# Editing a nanobody against 3-hydroxyacyl-ACP dehydratase

The target was 3-hydroxyacyl-ACP dehydratase from Chitinophagaceae.

Target sequence: MLQENILELVPQRPPFLMIDGVLASDDKKTVTSFIIKEDNILVKDGKFSEAGLIENIAQTAAARAGVTALRKNKPVAIGYIAAVQNLEIIALPEVNNTIHTEITADNEILNVLLISGTATCNGKLLAKCNMKIFIDQNKKPQT

Starting nanobody, numbered sequentially rather than by an antibody scheme: QVQLVESGGGLVQPGRSLRLSCAASGYTLSLQIMAWYRQAPGKQRELVASIDFSGSTYYADSVKGRFTISRDNGKNTVYLQMNSLKPEDTAVYYCNVPSVGYWGQGTQVTVSS

Modelled complex:
Amino acid sequence: MLQENILELVPQRPPFLMIDGVLASDDKKTVTSFIIKEDNILVKDGKFSEAGLIENIAQTAAARAGVTALRKNKPVAIGYIAAVQNLEIIALPEVNNTIHTEITADNEILNVLLISGTATCNGKLLAKCNMKIFIDQNKKPQT
Amino acid sequence: QVQLVESGGGLVQPGRSLRLSCAASGYTLSLQIMAWYRQAPGKQRELVASIDFSGSTYYADSVKGRFTISRDNGKNTVYLQMNSLKPEDTAVYYCNVPSVGYWGQGTQVTVSS
């Protein structure tokens, strides 16, 4: 089990934090979990929105970058979504469900991470996409 | 480098309107969630409104029906339209991009008779 304190891994904070913790991260893949609470800001009509799923996948990539930074004794960097491609939304999960999100690091060129991401709930696919994530290794969150 | 610049604050009478703007530079914000926060003297900073890239919005209960958040991706700008202003809306208003953890410098809104 990796480090439990997600706040040390990613710059996002409540109420916009869309991952609860990293379950695993190796040289290629990172897996997170997230419980969808009723008061979550990206819940609408009892369901986690498309924007929520995209943020959850992106924040899993940020968490991967955070794990890598800490393992190298470097500060956690700022990242943001540069592109979303091949997006498929199969289902929107209801509140009180836990989603698991896996990203695969397809490539990293300079400060751009290319990932493939999937979110699942109870073994059922919710969403998948490819993302380009810009990671600024030299910039810290919030002054 | 990402920078956020708020504008449009000022002193207004109760019942009047103001429109705040937050212009971003250094990165295109079309795929990001944008948020407005406010902080009154002696109070903690609170979320006022947010808008995601699909246009879906969130509002704090204290501003629902009076405030409207919107975005113009062509101008890389997010707005907060504040109608029917009350003295309790007095605060510094901050623009925020939650995914990058950046904050603007803030713009003062004062509602007083």

All structures and changes in binding described here were computed predictions, and none was checked by experiment.

1. The first design carried I33V in CDR1, where the isoleucine had touched target F16, L42 and E55. Predicted binding was greatly reduced, and the starting nanobody remained the working design. Valine reached only F16, while elsewhere binder V2 gained target Y80 and binder Y102 lost target I78. The shorter side chain probably left this part of the interface underfilled.

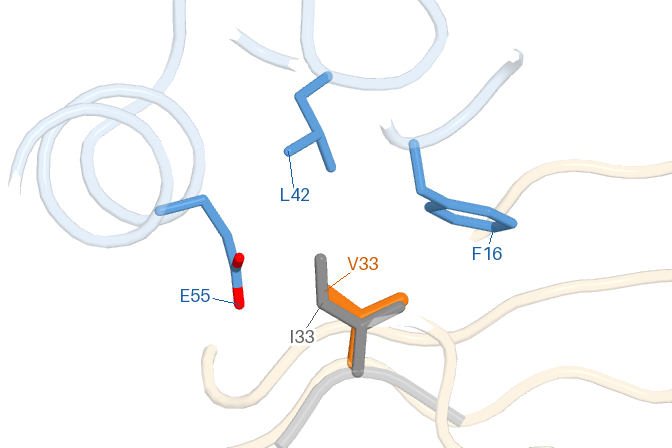
I33V beside target F16, L42 and E55, with the old side chain gray, the new one orange and target residues blue. Dashes in these pictures mark polar contacts in a single prediction; the text goes by what most predictions agree on, which may be fewer bonds.

2. The edits S50T in CDR2 and Y102I in CDR3 came together. S50 had rested against target F16, while Y102 had touched target I78 and hydrogen-bonded to K139. Predicted binding was essentially unchanged, and neither edit was kept. T50 still met F16, and I102 exchanged the tyrosine's partners for target Y80. Binder V2 and L29 also reached Y80, and binder Y27 reached target F134, so gains may have offset losses.

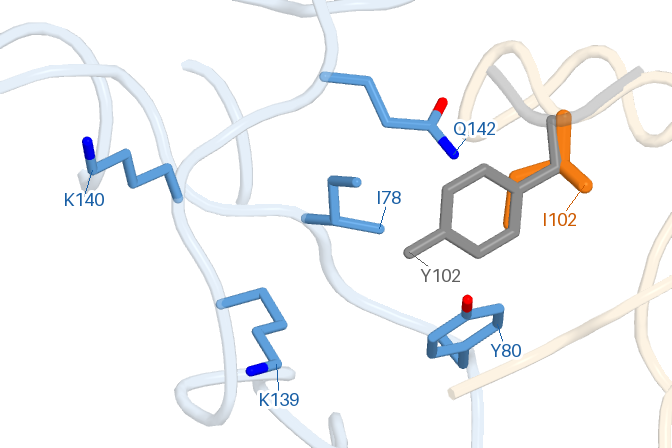
Y102I with target I78, Y80, K139, K140 and Q142.

3. Y58F removed the hydroxyl from a CDR2 tyrosine that lay against target I41. The design ranked about level with the working design and was set aside. Phenylalanine preserved the I41 contact, suggesting that the hydroxyl contributed little.

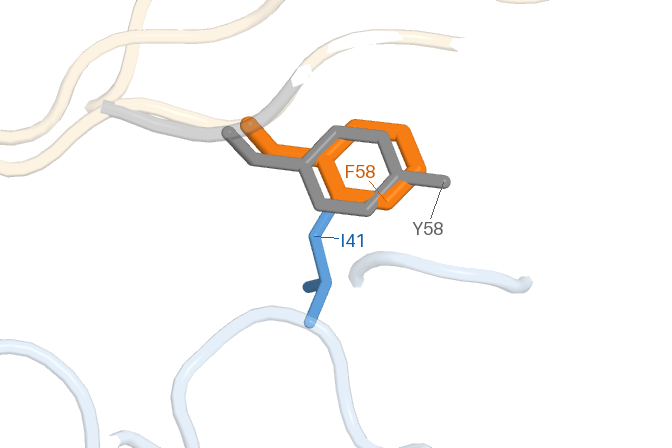
Y58F beside target I41.

4. Y58H placed a smaller, more polar ring at the same position beside target I41. Predicted binding was again about the same, and tyrosine stayed. Histidine maintained the contact, although binder S99 lost its backbone hydrogen bond to target Q12 and binder Y102 left target I78. Aromatic rings of quite different polarity apparently served equally well against I41.

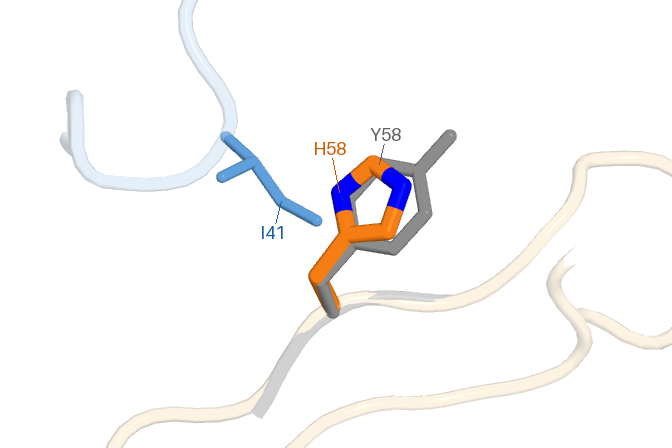
Y58H beside target I41.

5. V100I lengthened a CDR3 side chain that touched target I78 and Y80. This design came out ahead in the prediction and became the working design. Isoleucine kept both partners. Nearby, binder Q32 gained target Y80, and binder Y102 shifted its packing from target K139 to Q142. The extra carbon plausibly gave a closer fit to the hydrophobic surface of this target strand.

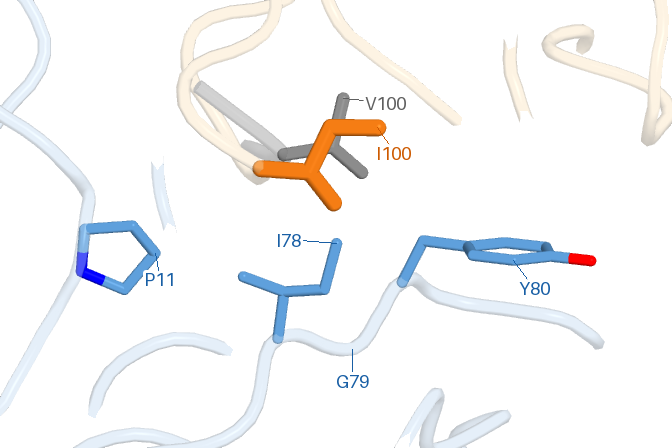
V100I with target P11, I78, G79 and Y80.

6. The next design combined S54L in CDR2 with G101N in CDR3. S54 had made no lasting target contact, and G101 had only grazed target P11 and Q142. Predicted binding was improved, so both edits joined V100I in the working design. L54 settled against target E50 and A51, whereas N101 merely brushed target P11, R13 and Q142. New packing against the target helix was a plausible source of the gain, but neither edit was made alone.

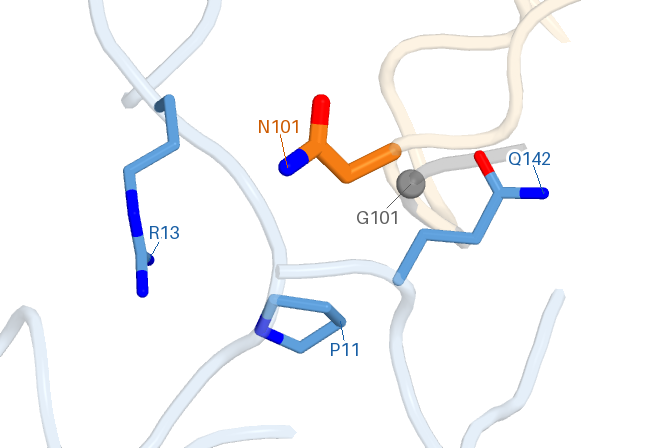
G101N with target P11, R13 and Q142.

7. N101F put an aromatic ring where the asparagine had lightly touched target P11, R13 and Q142. The design ranked lower, and N101 was retained. Phenylalanine lay more fully against R13, so the contacts alone did not explain the decline. A bulky hydrophobic group may have been poorly suited to this lightly engaged loop position.

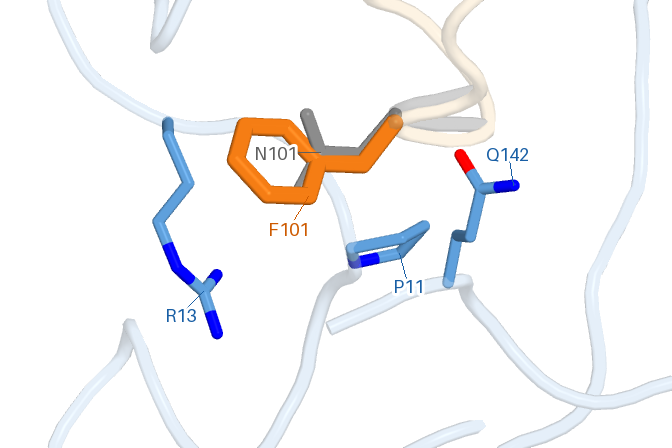
N101F with target P11, R13 and Q142.

8. D52V in CDR2 was paired with N101G, which restored the original glycine. D52 had contacted target A51, and N101 had skimmed target P11, R13 and Q142. The pair was expected to reduce affinity sharply and was dropped. V52 still met A51, while G101 grazed only P11. Binder I33 lost target L42, and binder Y102 lost a hydrogen bond to the backbone of target K140. Either removing the charge or loosening CDR3 could have disturbed these contacts.

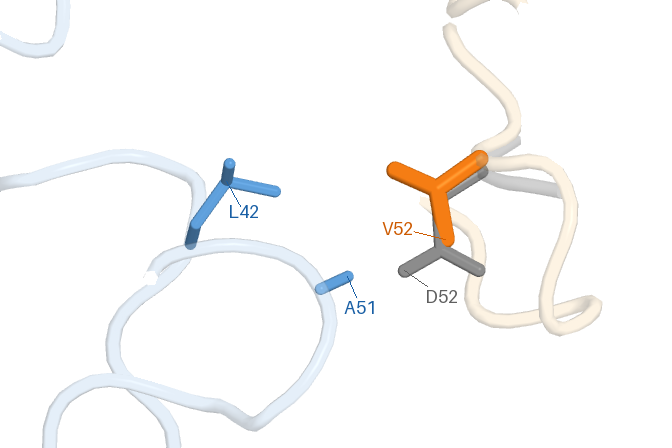
D52V with target L42 and A51.

9. Within CDR1, L29N was combined with I33V. L29 had no consistent partner, whereas I33 touched target F16, L42 and E55. The design came out far behind in the prediction, and neither edit was kept. N29 found no stable contact, and V33 again reached only F16. Given the first design, the valine probably accounted for much of the loss, although a cost from L29N could not be excluded.

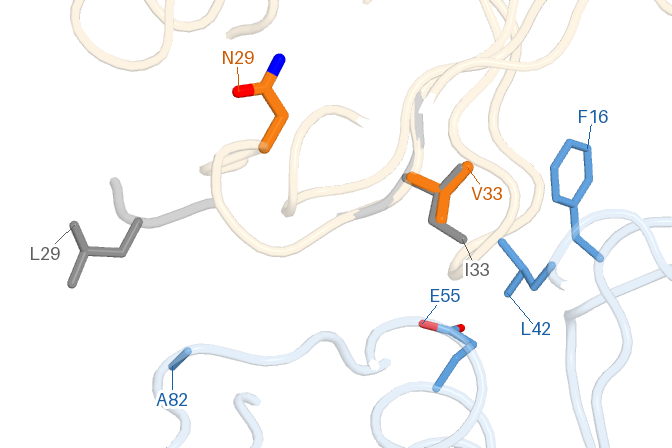
I33V and L29N with target F16, L42, E55 and A82.

10. S99L enlarged a CDR3 serine whose backbone hydrogen-bonded to target Q12. Predicted binding fell steeply, and serine stayed. Leucine preserved that bond and added contacts with target Q12, Y80 and I81, gains that did not account for the outcome. One possibility was that the larger side chain crowded the site or shielded polar groups from water without offering them a partner.

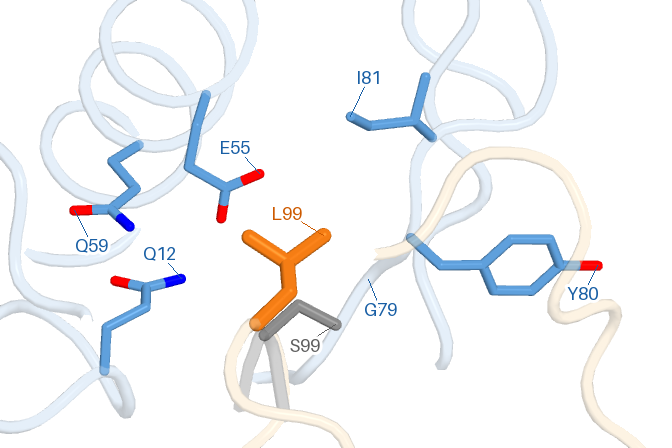
S99L with target Q12, E55, Q59, G79, Y80 and I81.

11. Y102H altered the CDR3 tyrosine that touched target I78 and Q142 and hydrogen-bonded to the backbone of K140. The prediction showed no appreciable change, and the edit was not adopted. Histidine made only a glancing contact with Q142. Together with the second design, this suggested that the tyrosine's contacts near the end of the target chain were dispensable.

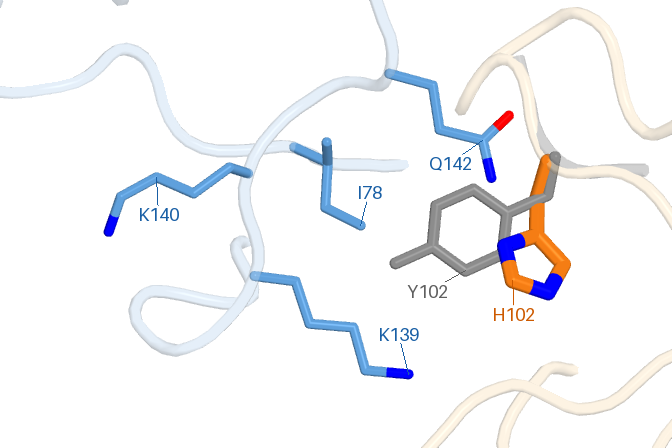
Y102H with target I78, K139, K140 and Q142.

12. Y27D in CDR1 and P98R in CDR3 introduced charges where Y27 had leaned on target Y80 and P98 on target F16. The design ranked far lower, and both edits were discarded. D27 had no lasting contact, while R98 left F16, forming a salt bridge with target E55 and a hydrogen bond to the backbone of G79. Among other shifts, binder Y37 lost F16 and binder L54 lost target A51. The new polar bonds apparently could not repay the loss of packing against aromatic residues, or perhaps of proline's rigidity, but the two effects could not be separated.

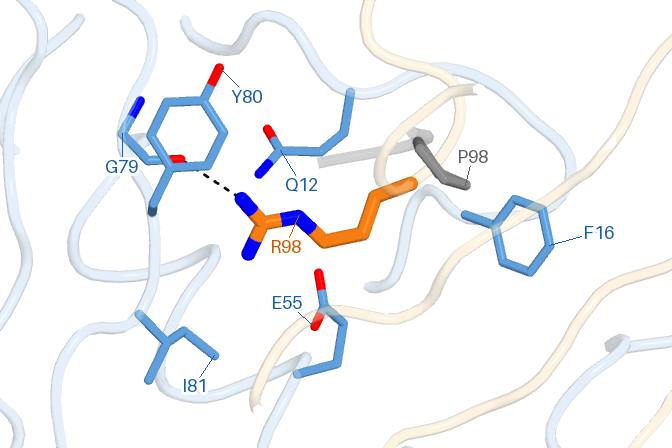
P98R with target Q12, F16, E55, G79, Y80 and I81.

13. Y58L replaced the CDR2 ring beside target I41 with a branched aliphatic side chain. Predicted binding was reduced, leaving the working design as it was. Leucine still touched I41, and binder T28 gained target Y80, so no lost contact explained the result. Since phenylalanine and histidine had been tolerated, a flat ring seemed to matter more here than hydrophobicity alone.

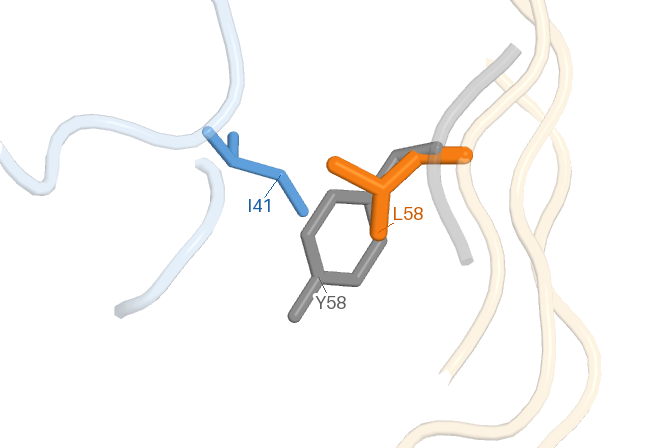
Y58L beside target I41.

14. I33H brought a polar ring into the CDR1 position that contacted target F16, L42 and E55. It came out behind in the prediction, and isoleucine was retained. Histidine touched L42 and hydrogen-bonded to E55 but lost F16. Valine had shown the opposite pattern, so isoleucine's advantage probably lay in spanning the site from the F16 ring to the helix bearing E55.

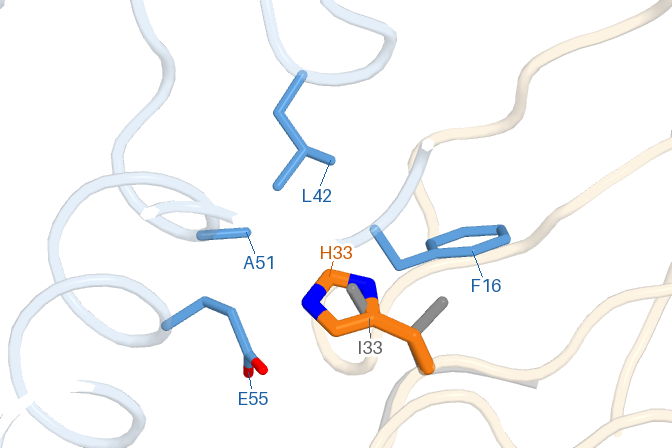
I33H with target F16, L42, A51 and E55.

15. F53L changed a CDR2 residue that, in the working design, rested on target I54. The edit was expected to enhance affinity and was carried forward. Leucine contacted target A51 as well as I54, while binder T28 gained target Y80 and binder I33 lost target L42. The smaller, branched side chain may have fitted the helix surface better than the rigid ring.

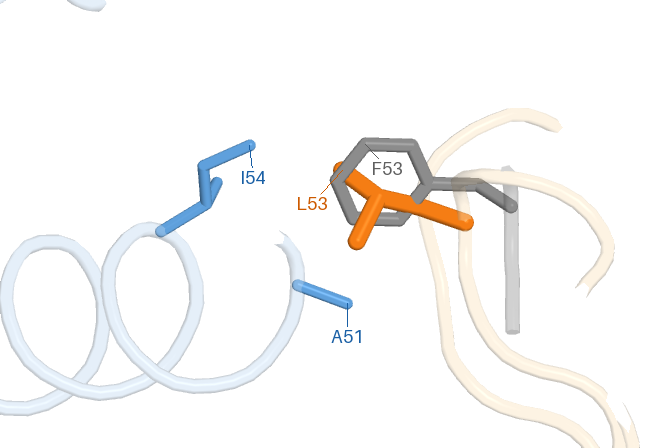
F53L with target A51 and I54.

16. L31T in CDR1 accompanied S99D in CDR3. L31 had lain against target I81 and A83, while S99 by now only brushed target P11, Q12 and G79. The design ranked lower and was not kept. T31 traded its hydrophobic contacts for a hydrogen bond to the I81 backbone, and D99 hydrogen-bonded to Q12 but sat near the negative charge of target E55. Binder Y27 also lost its bond to the G79 backbone, and binder T28 left target Y80. Charge repulsion, lost packing or both could have been responsible.

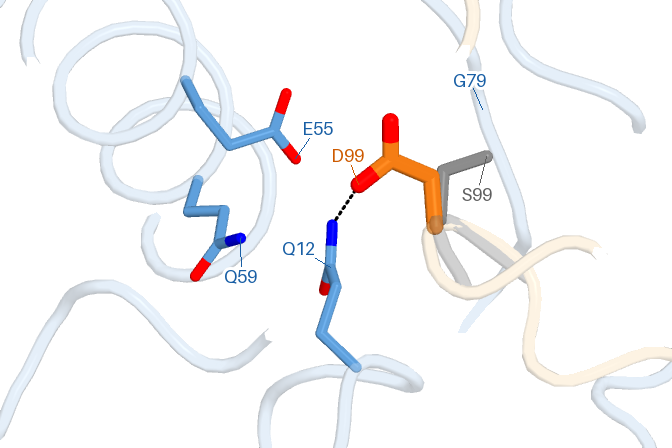
S99D with target Q12, E55, Q59 and G79.

17. A35F in CDR1 was combined with Y58Q in CDR2. The alanine had touched target F16, and the tyrosine target I41. Predicted binding was greatly reduced, and both edits were rejected. F35 contacted F16 and I41, while Q58 only grazed target I41 and K44. Binder Y37 and L47 lost F16, with L47 moving to I41, and binder I33 lost target E55. The large ring may have displaced its neighbors around F16, although removing the ring at position 58 could also have contributed.

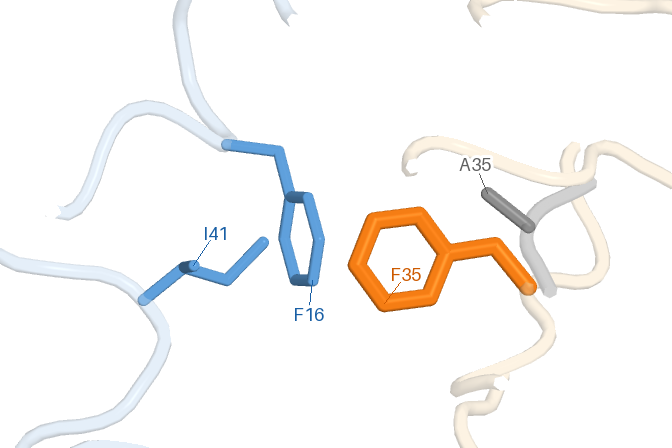
A35F with target F16 and I41.

The best design overall was that of step 15, which carried F53L, S54L, V100I and G101N. It ranked far higher than the starting nanobody, and its interface was predicted with confidence.

Final sequence: QVQLVESGGGLVQPGRSLRLSCAASGYTLSLQIMAWYRQAPGKQRELVASIDLLGSTYYADSVKGRFTISRDNGKNTVYLQMNSLKPEDTAVYYCNVPSINYWGQGTQVTVSS

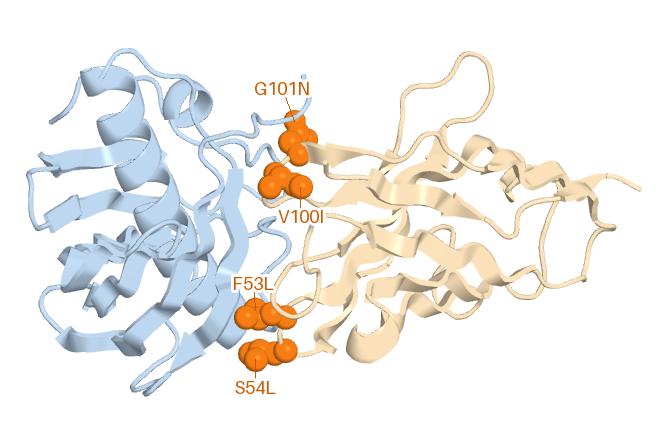
The whole final complex, with the target pale blue, the binder pale orange and side chains that differ from the start as orange spheres.

Taken together, the predictions favored a binder that fitted closely around target F16, using I33, A35, Y37, L47, S50 and P98. Isoleucine was preferred at position 33 over both valine and histidine. A small residue at 35 and proline at 98 also seemed worth preserving, although that evidence came from paired edits. Against the target helix at E50, A51 and I54, the favored design had leucines at binder positions 53 and 54 and retained D52. Beside target I41, binder position 58 did best with an aromatic ring.

Along the target strand from I78 to A83, the predictions favored isoleucine over valine at binder position 100, in a design that kept the packing of binder Y27 and L31 and the hydrogen bond from binder Q32 to the target I81 backbone. Elsewhere in CDR3, position 99 fared best as serine, 101 preferred asparagine to phenylalanine, and 102 was tolerant. The modelled results argued against bulky hydrophobic residues at 99 and 101 and, less directly, against bulk at 35, a negative charge near target E55, and trading hydrophobic packing for new hydrogen bonds or a salt bridge.